The starting design is a nanobody against the outer membrane chaperone Skp (OmpH) from Variovorax, and it lies along the target using both CDRs and framework. All structures and binding changes here are computed predictions, not measurements.

Target: MAAAAGAFSHAEELRMGYVDLEYVMWHSDLAEASQARLARQRQDAESALQAEEARSVRSAPSTLTPAMASIARRRLQADMEQRQIDELRKLADAARQAVQEIAEAEGFDFVVHDAVFVQPPHDLTQRVLVLMRQHAHR

Starting nanobody: EVQLVESGGGLVQPGGSLTLSCAASGSVSSIKAMAWYRQAPGKKRELVAGISRKGSTKYMDSVKGRFTISRDNAKNSVYLQMNSLRAEDTAVYYCAANLRDSVLLPYWGQGTLVTVSS

In CDR3, V103 pairs backbone to backbone with target V111, while L104 sits between that strand and the helix carrying target R96 and V99. Binder A33 and L105 touch target F110, and CDR2 covers target L14 and M16. From the framework, Y37, K44, R45 and L47 meet target M16, V112, A115 and V116.

Round 1 is S56→A/S102→N, and for predicted binding it is highly beneficial. Binder A56 gives up serine's hydrogen bond to the backbone of target A11 but still rests on L14. Where S102 only grazed target Q100, N102 makes a backbone hydrogen bond to it and leans on target R96. That closer fit to the helix probably matters, though neither mutation is tested alone. This variant becomes the incumbent, the design that subsequent mutations build on.

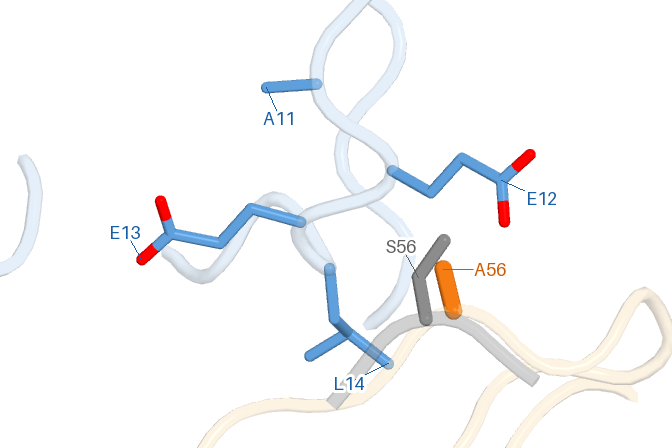
S56→A beside target A11 to L14, with the old side chain gray, the new one orange and target residues blue. These views use one predicted model apiece and draw its polar contacts as dashes; only those that persist from model to model count as bonds in the text.

In round 2, K58→G/D101→S leaves the modelled interaction essentially undisturbed. Glycine loses the salt bridge to target E13 and the packing on L14 and M16, while position 101 stays peripheral. Either the lysine is dispensable, or a new backbone hydrogen bond from binder L104 to target H113 compensates. The incumbent stays.

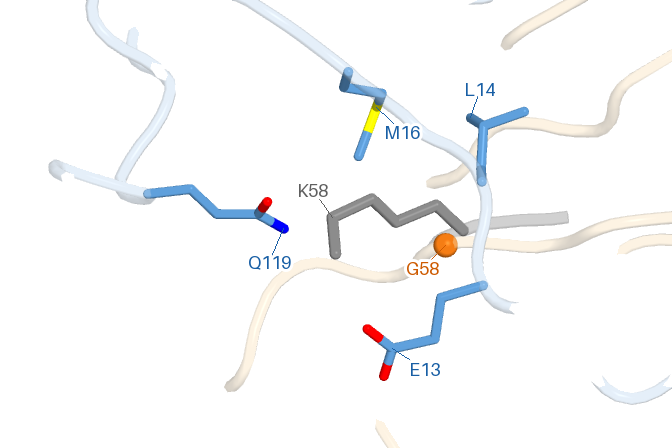
K58→G with target E13, L14, M16 and Q119.

With N102→R/L104→K in round 3, the binder is predicted to rank far below the incumbent. No reliable pose emerges, so only the old contacts can guide us. L104 lay against target R96, V99, V111 and H113. Lysine would bring charge into that partly greasy site, and both new side chains could repel target R96.

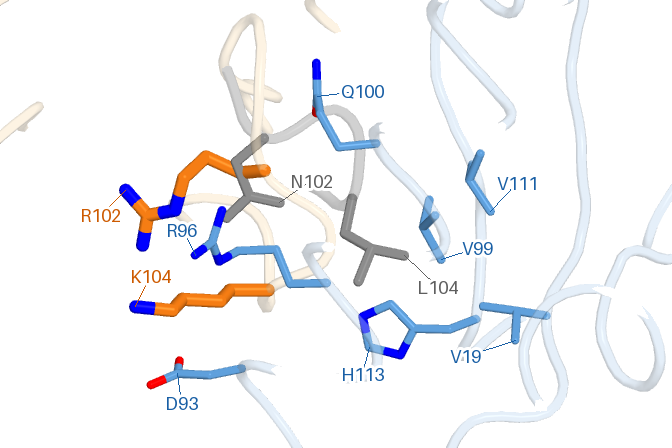
N102→R/L104→K laid onto the earlier pose, near target R96, V99, Q100, V111 and H113.

Round 4, G50→D/L105→V, makes for a much worse predicted binder, again without a trustworthy placement. Aspartate would put a charge near hydrophobic target L14 and F110, and valine might fall short of leucine's contact with F110. Either could be responsible.

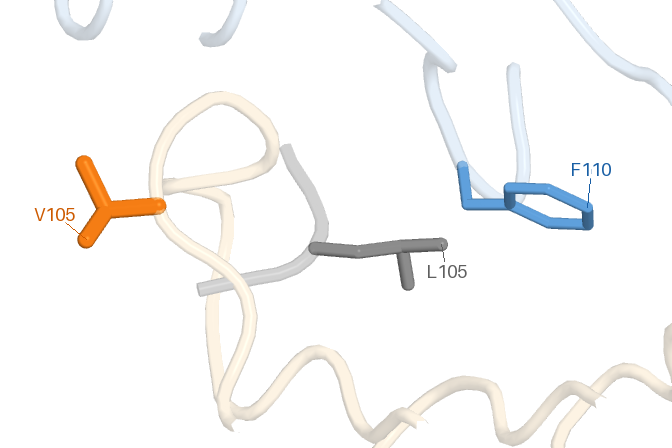
L105→V next to target F110.

For computed binding, round 5's A33→S/N102→Y is strongly detrimental. S33 keeps target F110 and adds a hydrogen bond to the backbone of D109. Y102 still touches target R96, but the backbone bond to Q100 disappears, as does binder A56's contact with target L14. Those losses may outweigh the new bond.

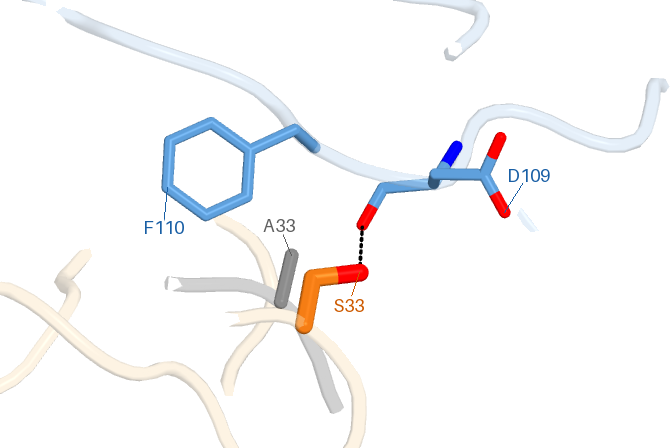
A33→S beside target D109 and F110.

Round 6 brings I51→F/N102→L, which is very harmful to predicted binding. The pose is too uncertain to read. I51 hardly reached target L14, so phenylalanine might disturb the nanobody's own packing, while leucine replaces a polar residue that fitted against target R96 and Q100.

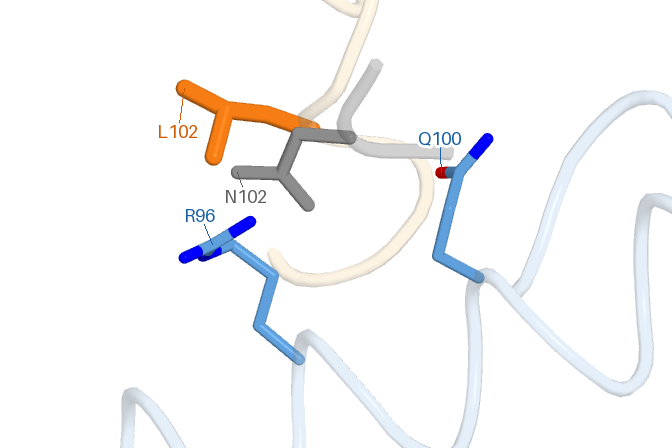
N102→L with target R96 and Q100.

After G50→M/T57→Y in round 7, the predicted interaction is about the same. Methionine fills space that glycine left open, reaching target L14, M16 and F110, and Y57 preserves the main-chain bond to target L14. The extra hydrophobic contact brings no net gain, and neither mutation is kept.

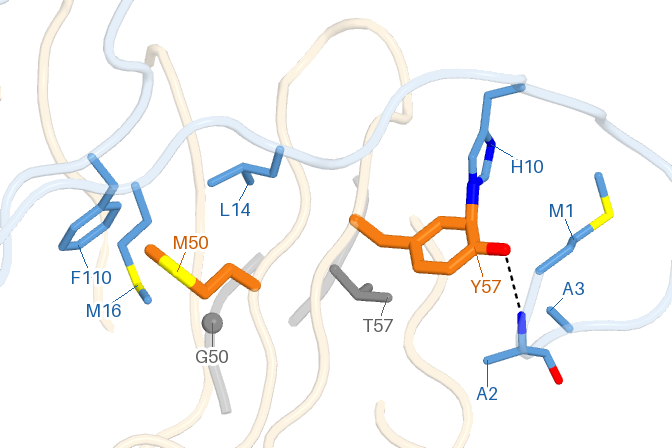
G50→M/T57→Y with target residues including L14, M16 and F110.

With round 8's A56→G/N98→Y, the binder is expected to rank above the incumbent. G56 largely lets go of target L14. Y98 trades a hydrogen bond to the backbone of target D109 for packing against F110, and binder V103 also shifts onto F110, away from target A103 and V111. Covering that aromatic ring plausibly explains the gain, although glycine may contribute. Both mutations enter the new incumbent.

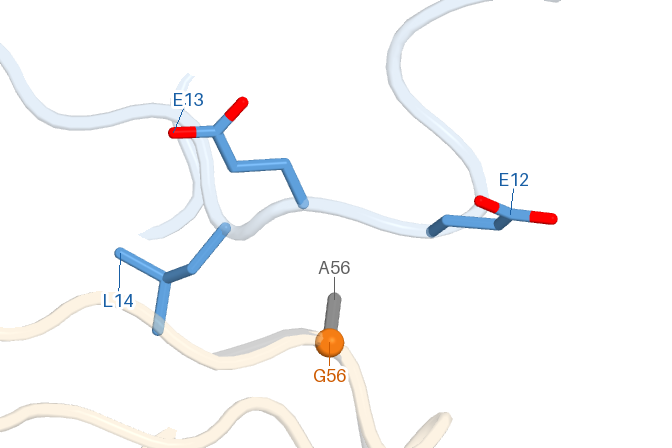
A56→G beside target E12, E13 and L14.

Round 9, T57→Y/Y98→M, makes for a worse binder in the prediction. Position 57 only skims target E12 and L14 with either side chain, and M98 still meets target F110. Losing the aromatic ring may cost something, but the contacts don't clearly explain the drop.

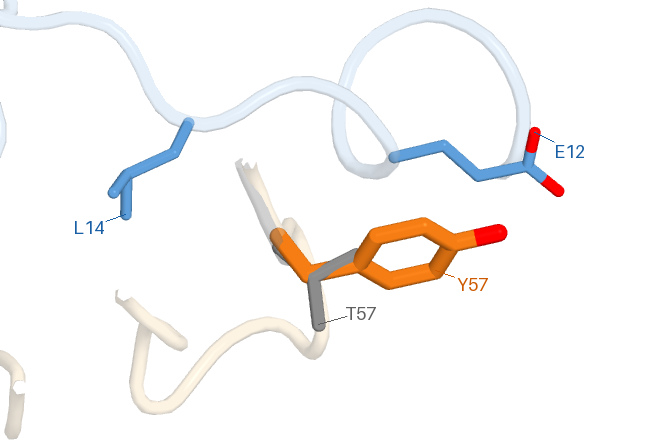
T57→Y near target E12 and L14.

For modelled binding, G56→S/D101→R in round 10 is neutral. Serine regains contact with target L14, while arginine loses the backbone bond to target R96 and only brushes the helix. The effects may cancel or both be small. The incumbent stays.

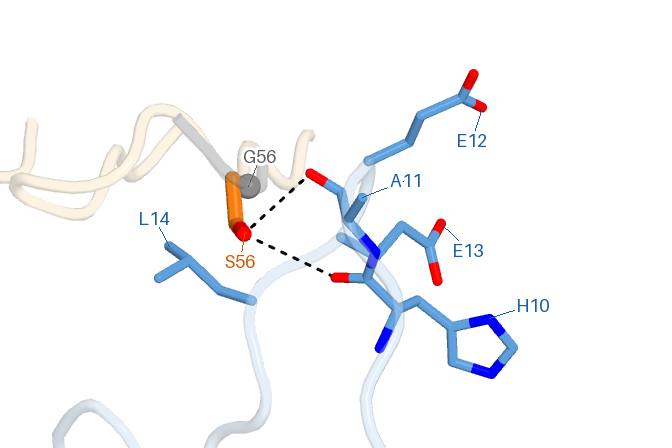
G56→S along target H10 to L14.

Round 11's Y98→L/N102→P is severely harmful to predicted binding, and the binder cannot be placed with confidence. Leucine removes the ring that lay on target F110. Proline restricts the backbone and lacks an amide hydrogen, which could upset the loop where it bonded to target Q100.

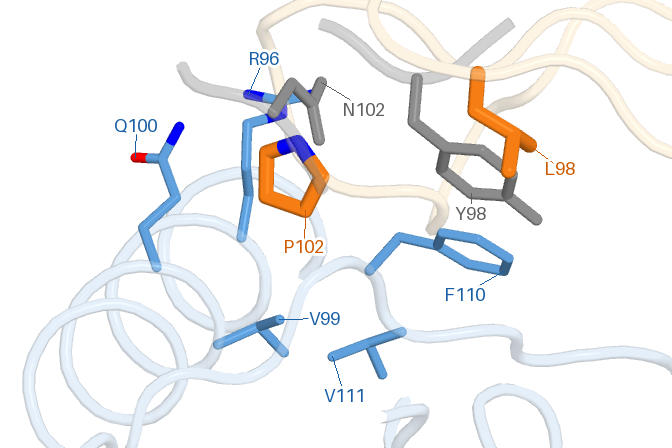
Y98→L/N102→P with target R96, Q100, F110 and V111.

Due to G50→L/K58→F in round 12, the computed interaction is badly undermined. L50 reaches target F110, and F58 keeps target M16 while exchanging L14 for F117. Meanwhile binder K32 loses its hold on target F108 and D109, and binder L47 leaves target M16. The added bulk seems to displace neighbouring contacts.

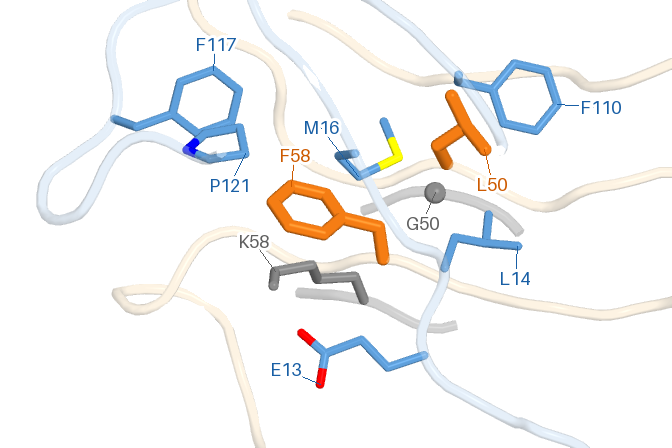
G50→L/K58→F among target L14, M16, F110 and F117.

With K32→Y/K58→W in round 13, the binder is predicted to rank alongside the incumbent, which stays. Y32 still touches target D109 but drops the hydrogen bond to F108's backbone. W58 retains target L14 and M16 and adds F117, so a large aromatic can apparently fit at 58.

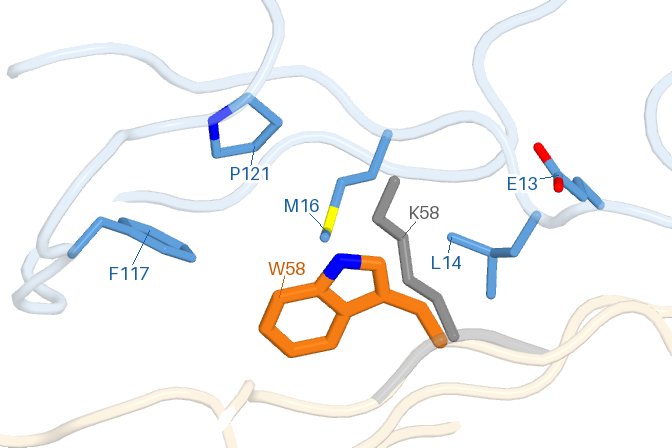
K58→W with target L14, M16 and F117.

Round 14, G50→Y/L104→F, makes for a weaker predicted binder. Y50 reaches target L14 and F110, and F104 adds target V19 and L21 to leucine's contacts. However, binder A33 comes off target F110, and binder K32's hydrogen bond moves from target F108 to D109. The larger rings may fit only by shifting CDR1.

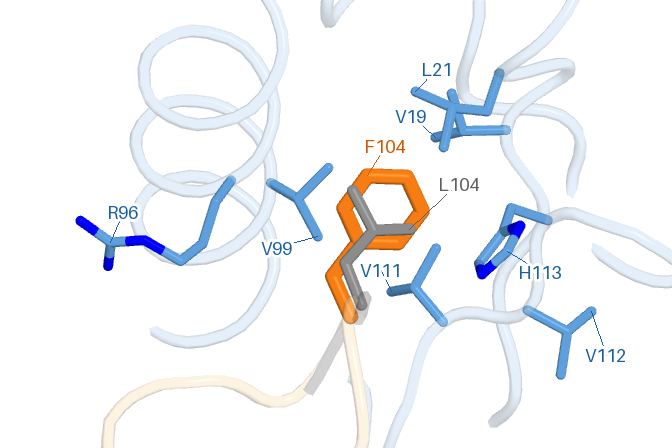
L104→F among target V19, L21, V99, V111 and H113.

For expected binding, S52→M/Y98→W in round 15 is sharply detrimental. M52 keeps target D109 and adds L14, and W98 remains on target F110. Yet binder V103 loses F110, and binder K32 loses its bond to target F108. Crowding is a reasonable guess, with either mutation a possible cause.

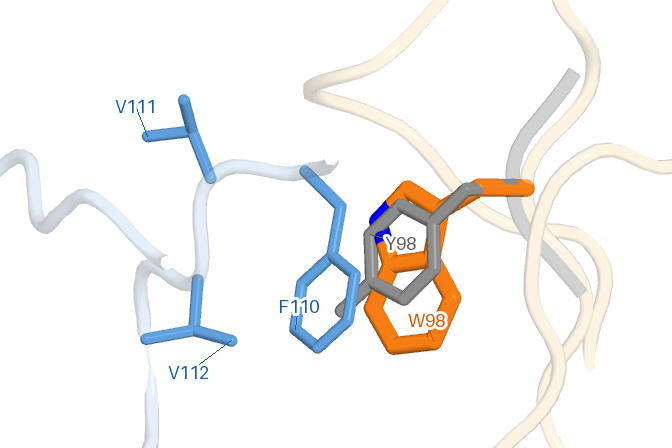
Y98→W beside target F110, V111 and V112.

Round 16 is V103→W/L104→H, and it does great harm to predicted binding. W103 touches target Q100 and A103 but forfeits the main-chain pairing with V111. H104 contacts target R96 and makes a backbone bond to H113, giving up the hydrophobic seat on A95, V99 and V111. Binder N102 loses its helix contacts too, suggesting this whole stretch of CDR3 is dislodged.

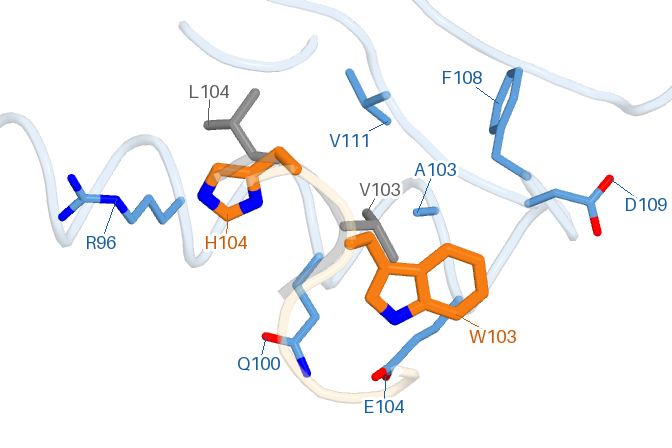
V103→W/L104→H with target R96, Q100, A103 and V111.

Under Y98→M/L105→Y in round 17, the modelled interaction holds steady. M98 stays on target F110. L105 made only glancing contact, whereas Y105 lies against target L21, A92, R96 and H113 and hydrogen-bonds to A92's backbone. Since Y98→M accompanied a decline in round 9, Y105 may be offsetting a cost. Neither is carried forward.

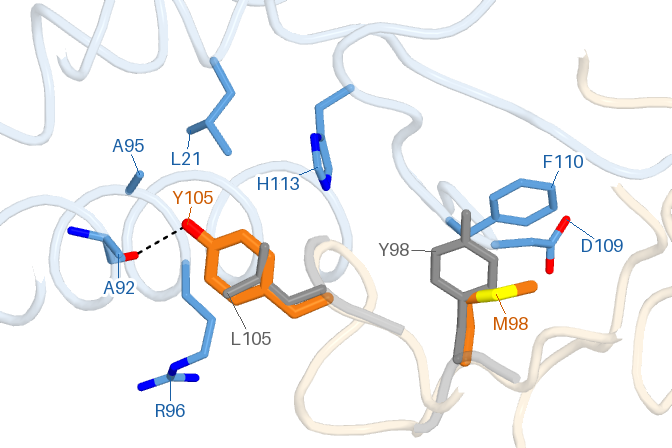
Y98→M/L105→Y with target L21, A92, R96, F110 and H113.

With A33→F/I51→F in round 18, the binder is expected to rank below the incumbent. F33 leaves target F110 for L14 and D109, binder K32 loses target F108 and D109, and position 51 remains marginal. Alanine's place beside F110 is probably too tight for a ring.

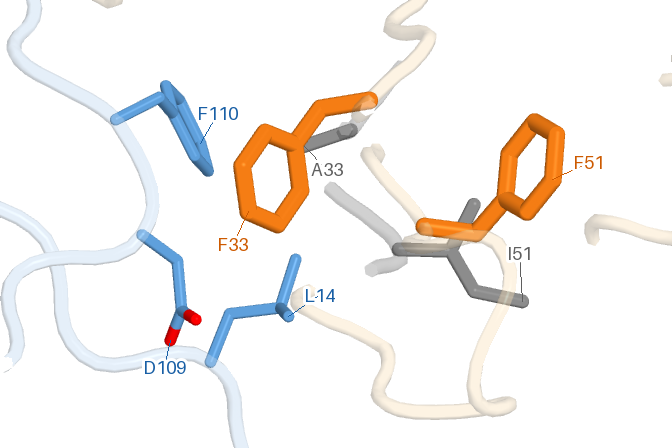
A33→F/I51→F near target L14, D109 and F110.

The best design overall is the round 8 variant, which carries S56→G/N98→Y/S102→N relative to the start. It has a confidently modelled interface and is predicted to bind far better than the starting nanobody.

Its sequence: EVQLVESGGGLVQPGGSLTLSCAASGSVSSIKAMAWYRQAPGKKRELVAGISRKGGTKYMDSVKGRFTISRDNAKNSVYLQMNSLRAEDTAVYYCAAYLRDNVLLPYWGQGTLVTVSS

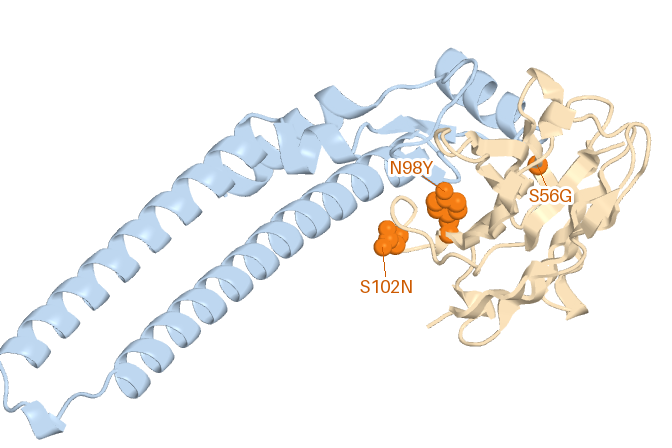
The final complex, with the target pale blue, the binder pale orange and side chains that differ from the start as orange spheres.

Against this target, the predictions favor a CDR3 that holds both the R96 to Q100 stretch of helix and the F110 to H113 strand. On the binder, that means asparagine at 102, a compact valine at 103 with its backbone paired to target V111, and leucine in the hydrophobic site at 104. Every variant replacing one of these three fares worse, although mutations always come in pairs, so individual blame is an inference. Around target F110, the preference is for tyrosine at binder 98 and a small alanine at 33.

Binder positions 56, 58 and 101 look more forgiving, and methionine at 50 and tyrosine at 105 appear tolerated. The predictions argue against charge near the hydrophobic patches, proline at 102, and bulk that pushes CDR1 away from target F108 to F110 or breaks the CDR3 backbone bonds. Extra contacts tend not to help when they displace these.